Client: How can a nanobody cover a patch where aromatic rings and methionines, which favor burial, lie among charged groups that need water or a polar partner? The target is the bleomycin resistance protein from Mucilaginibacter: MLTAINPKLPMRNKAITRDFYINKLGFTQFGGDYDGYLMVEKDNIQIHFFEFADLDPKKNYGQVYIRTDDIDAFFQLAKKQGADVTTLEYKPWMQREFSIHDPDNNLLTVGQSMV

The starting nanobody, numbered sequentially along its chain, is: QVQLVESGGGLVQAGDSLRLSCAASGRTDGTVAMGWFRQALGKEREFVAVIVFKKNKTYYTDSVKGRFTISRDNAKNTVYLQMNSLKPEDTAVYYCARITKNKRLGDGPGGFDFYWGQGTQVTVSS

Structure prediction before any mutation:
């Protein structure tokens, strides 16, 4: 039985990524503190990062879809902290959604079911 | 089978109103929402409005908020789209959609199936 899945996204600079996720998005660092690797968690989800110092952000297609039961609260948190957020919209696939670009141009799409 | 029959389209002037109707017939079990989508010439089908049957919650694309109103008549298995202050950019084929939830997949973006009517043309002259 597979029991869990966690995204692994690239980062150019661990300190910059750690600061963004902790201070702008309210994540917490957890687990061992390994060179070239970062693990953050919020509520029931984890995101992992691997170092890729030579990443070109314009060619980064790292993406995750995050589901939430309170998209308005997370949207307001991200906006208040100055994260690069898109408009919160109603999508044709029955989700309210917005997206966040992190410092390495990873795309976090956040959705809440309209049902 | 469920059939969806749209009506109420036509040619109107900018500023006019139209009311679209979509009648659902047959078995409607599993329906969680009904709504309206539109497709302008040369463009992809886009979301316009939806009414979610649980608590009668309504949602609108930004370009129609305040001008369009979706409503539902449970007794007739019918949804309506009242379109006020019509603009040339509202010109499209309007499709009614019946939306069902896939029991296995939950409420995420892949958890819904869409069933479409044949569409009704709305043309707003400039």

Consultant: Every structure and binding effect here is computed, not measured. Each step makes replacements in the nanobody and is compared with the incumbent, the best design so far.

Client: Suppose I say N56->G, K101->L, G108->L and F112->Y together would impair recognition. True?

Consultant: True, as predicted. Neither this CDR2 and CDR3 variant nor the start docks convincingly, so contacts offer no explanation.

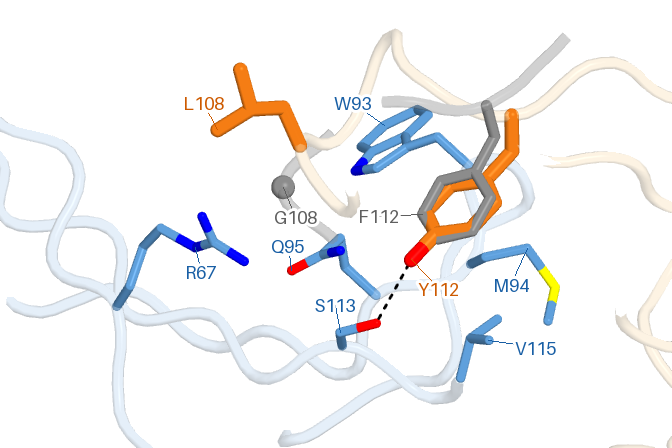
Binder F112->Y and G108->L with target R67, W93, M94 and V115; in close-ups, old side chains are gray, new ones orange and target residues blue. Each close-up shows one of several predicted models, with close polar atoms joined by dashes; the text goes by what most predictions agree on, which may be fewer bonds.

Client: Do Y59->R, D107->G, F112->I and F114->Y give better affinity?

Consultant: No, poorer predicted affinity. The set adds positive charge in CDR2 and removes negative charge in CDR3, but placement stays uncertain and no cause stands out.

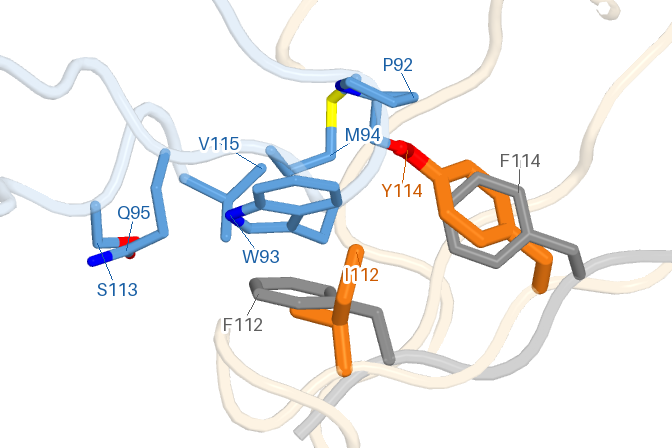
Binder F114->Y and F112->I with target P92, W93, M94 and V115.

Client: Assess N56->G, K101->P, G108->P and F112->Y: gain or loss?

Consultant: Affinity is predicted to fall. Prolines restrict the backbone of CDR3, though without a reliable docking I cannot blame them.

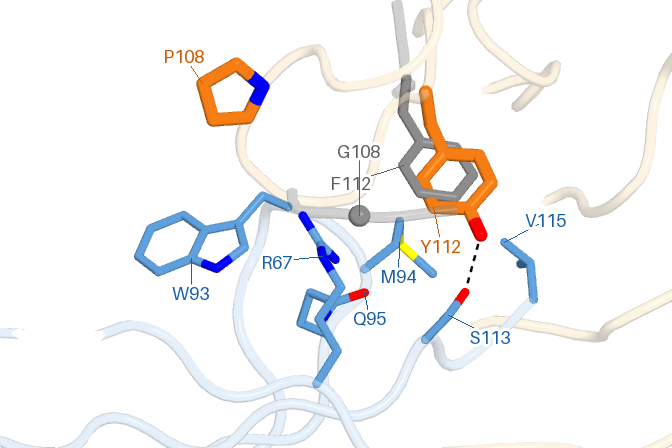
Binder F112->Y and G108->P with target R67, W93, M94 and V115.

Client: I'm tempted to drop the variant with D107->S, G108->L, P109->W and F112->M. Would I miss a better binder?

Consultant: No, drop it; modelled binding declines. CDR3 gains hydrophobic bulk and still finds no definite seat.

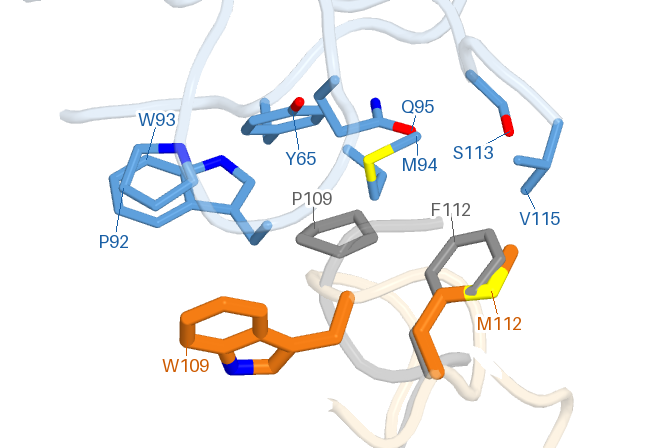
Binder F112->M and P109->W with target Y65, W93, M94 and V115.

Client: I'm worried V52->H, Y59->V, D107->S and G108->S might wreck binding. Should I be?

Consultant: Binding is predicted to worsen, yes. With both loops altered and the orientation unresolved, the reason is unclear.

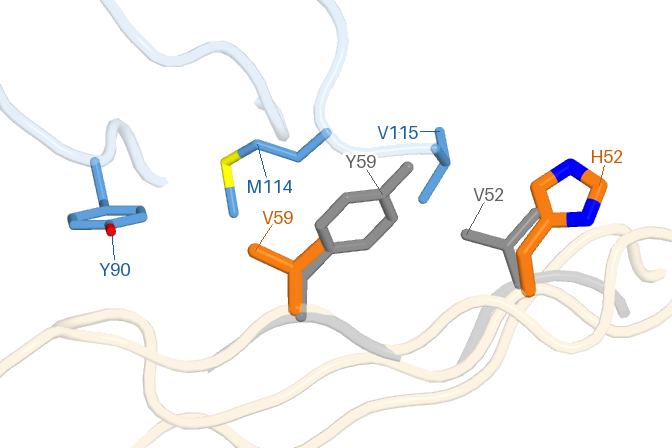
Binder Y59->V and V52->H with target Y90, M114 and V115, the old binder laid onto the new pose.

Client: Would K101->Y, D107->G, G108->S and F112->Y bind better or worse than the incumbent?

Consultant: Worse, by prediction. CDR3 trades charges for hydroxyl groups, again without trustworthy contacts.

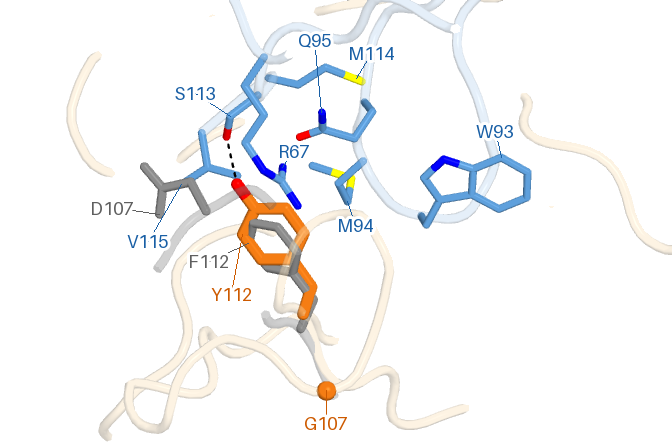
Binder F112->Y and D107->G with target R67, W93, M94 and V115.

Client: F112->M alone would impair recognition. True?

Consultant: True, recognition is expected to suffer. A flexible hydrophobic chain in place of this CDR3 ring leaves the docking unsettled, so the start remains the incumbent.

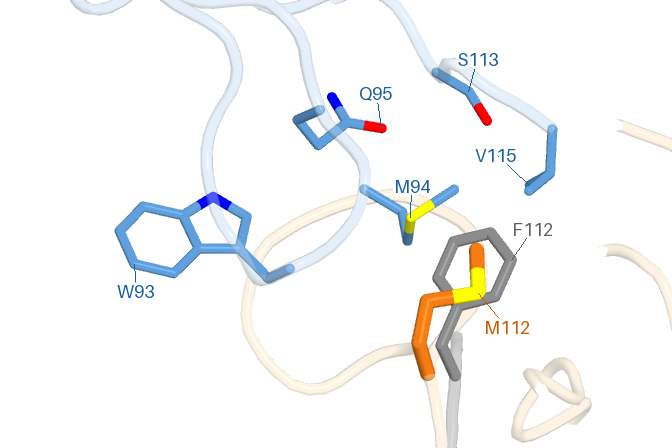
Binder F112->M with target W93, M94 and V115.

Client: Does V32->D give better affinity than the incumbent has?

Consultant: Yes, better predicted affinity, and it is carried forward. A credible binding mode now appears, yet the CDR1 aspartate only grazes target V115. So little contact cannot explain the gain; the charge may act indirectly, perhaps by shaping the loops.

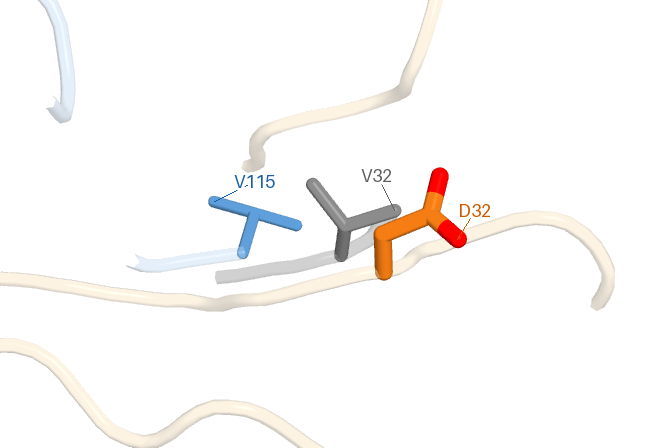
Binder V32->D with target V115.

Client: Is F114->Q likely to gain or lose affinity?

Consultant: It is predicted to lose a great deal. The binder's F114, in CDR3, rests against target M94; with glutamine, the whole placement becomes doubtful. Methionine pairs well with aromatic rings, and a polar amide is probably a poor substitute.

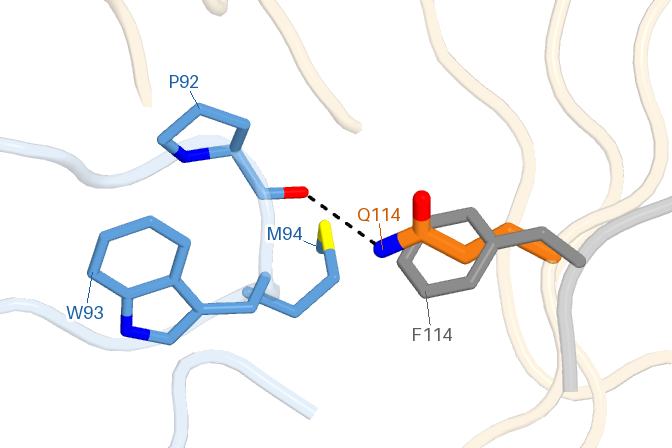
Binder F114->Q with target P92, W93 and M94.

Client: If I drop L105->V with F112->N from the panel, do I miss a better binder?

Consultant: Yes, keep it; it is predicted to bind better and becomes the incumbent. In CDR3, L105 has no consistent contact, whereas valine brushes target R67. Binder F112 lies against target M94 and V115, and asparagine keeps only V115.

Elsewhere, binder F114 gains target W93, while binder P109 leaves that ring and binder D107 loses its salt bridge to target R67. The loop seems to resettle, and neither replacement can take the credit alone.

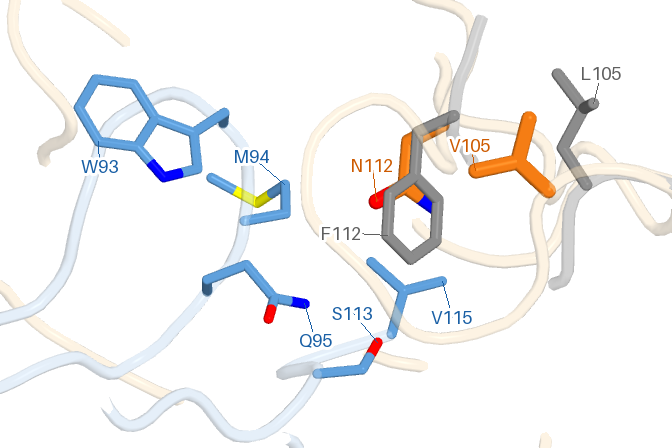
Binder F112->N and L105->V with target W93, M94 and V115.

Client: Should I worry about K55->S with Y59->G?

Consultant: Yes, binding is predicted to worsen. In CDR2, K55 lies along target V115 and hydrogen-bonds to its backbone; the short serine holds no lasting contact. Binder Y59 covers target Y90 and M114, which glycine hardly reaches. Either loss could be responsible.

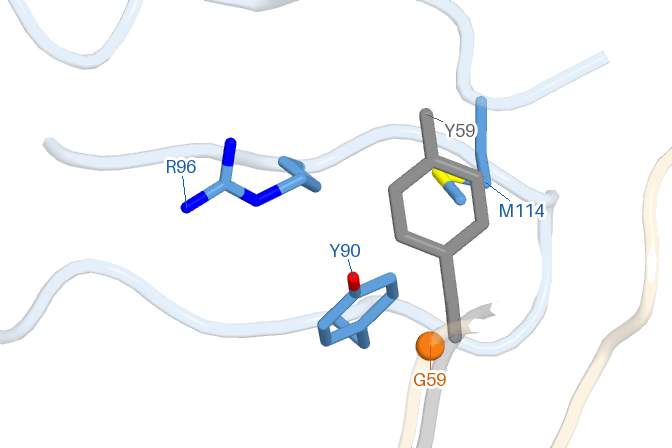
Binder Y59->G with target Y90 and M114.

Client: Would D32->G with P109->V bind better or worse?

Consultant: Far worse in the prediction. The incumbent's D32 skims target V115 and its P109 nestles against target Y65 and Q95, but the variant has no dependable placement. Removing the aspartate that helped earlier is a plausible cause, though losing proline's rigidity could matter too.

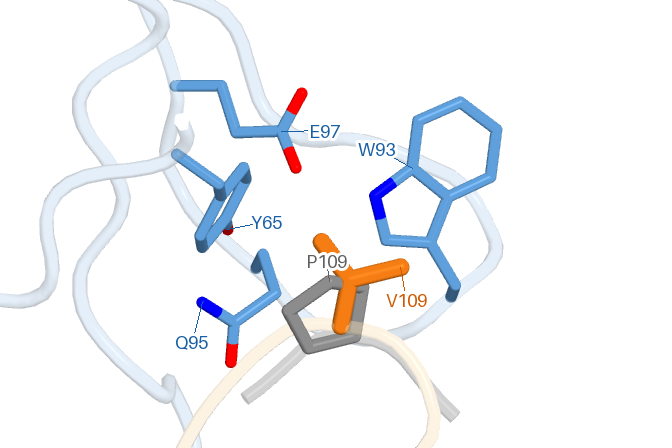
Binder P109->V with target Y65, W93 and Q95.

Client: F114->S would impair recognition. True?

Consultant: True, and the predicted damage is large. The binder's ring now spans target W93 and M94, and with serine the docking loses definition. Glutamine and serine differ in size yet fare alike, suggesting that this spot needs a broad nonpolar face.

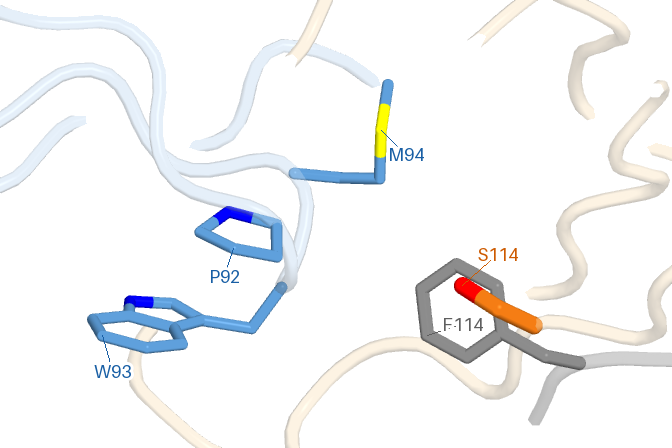
Binder F114->S with target P92, W93 and M94.

Client: Does K101->I give better affinity?

Consultant: No, about equal predicted affinity, so the incumbent stays. Lysine and isoleucine both lean on target V115 from CDR3. In this setting, the carbon chain may matter more than the charge.

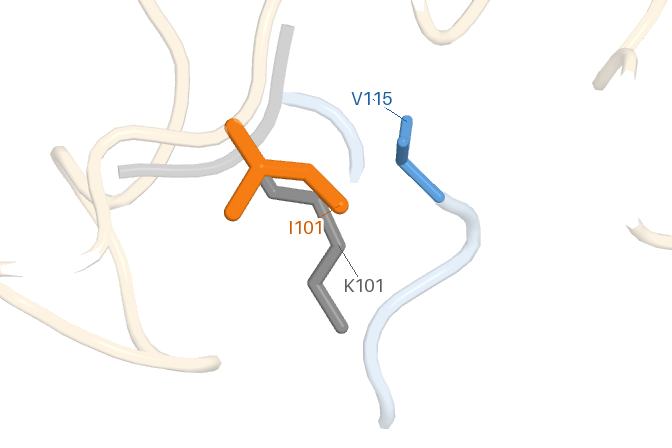
Binder K101->I with target V115.

Client: Assess Y59->M: gain or loss?

Consultant: A predicted gain, making it the incumbent. Methionine meets target Y90 and M114 just as tyrosine does, so the contacts alone don't explain it. A long, flexible nonpolar chain may fit them more closely. Arginine, valine and glycine here appear only in losing combinations, which cannot isolate their effects.

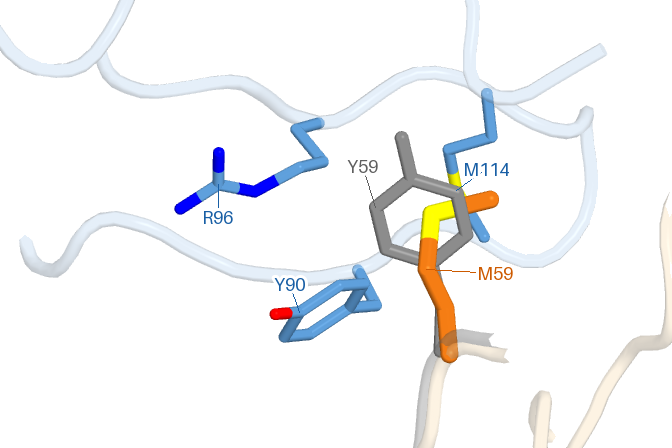
Binder Y59->M with target Y90 and M114.

Client: I'm tempted to drop the set V50->T, G106->T, D107->G and P109->Q. Would I miss a better binder?

Consultant: Yes, keep it; modelled binding improves and it takes over as incumbent. In CDR2, threonine 50 retains valine's contact with target M94. In CDR3, position 106 only skims target R67 before and after, while position 107 leaves target S113 and just reaches R67. Glutamine 109 keeps proline's contact with target Y65 and exchanges Q95 for W93.

Binder G108 and G110 now hydrogen-bond through their backbones to target R67, and binder N112 bonds to the backbone of target W93. In exchange, N112 leaves target V115, and binder K101 loses its hydrogen bond to that residue's backbone. A looser loop may turn its carbonyls toward the arginine, but no replacement is isolated, and D107->G also features in earlier losing sets.

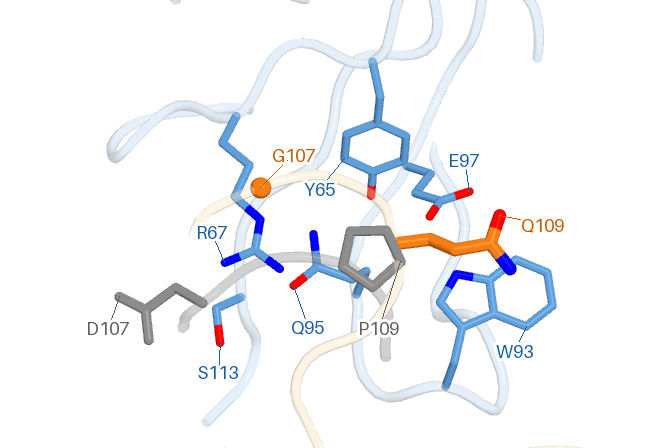
Binder P109->Q and D107->G with target Y65, R67, W93 and Q95.

Client: Which design is best overall?

Consultant: That last one, carrying V32->D, V50->T, Y59->M, L105->V, G106->T, D107->G, P109->Q and F112->N. Its predicted binding is far better than the start's, although confidence in the interface is only moderate. Its sequence is: QVQLVESGGGLVQAGDSLRLSCAASGRTDGTDAMGWFRQALGKEREFVATIVFKKNKTMYTDSVKGRFTISRDNAKNTVYLQMNSLKPEDTAVYYCARITKNKRVTGGQGGNDFYWGQGTQVTVSS

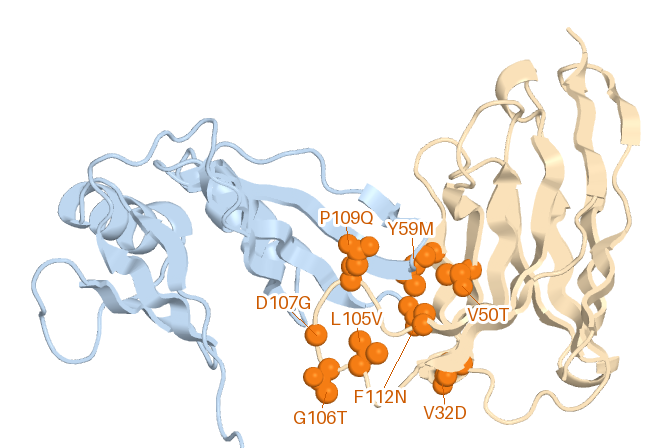
The whole final complex, with the target pale blue, the binder pale orange and side chains that differ from the start as orange spheres.

Client: So what does this target want from a binder?

Consultant: The predictions favor a hydrophobic core around target M94, formed by binder F114, T50 and the framework's F37 and F47. F114 also covers target W93, F37 meets target P92, and F47 reaches target Y90 and M114. They favor methionine at binder 59, against target M114, and nonpolar carbon beside target V115, supplied by binder V52 and K101.

Alongside that core, the favored CDR3 is polar and flexible. The backbones of its G108 and G110 engage target R67, its N112 bonds to target W93's backbone, and its Q109 lies against target Y65 and W93. Aspartate at binder 32 is favored too, for reasons the contacts leave open.

The predictions argue most strongly against polar replacements such as glutamine or serine at binder 114, and against D32->G combined with P109->V. They also disfavor shortening binder 55 and 59 together.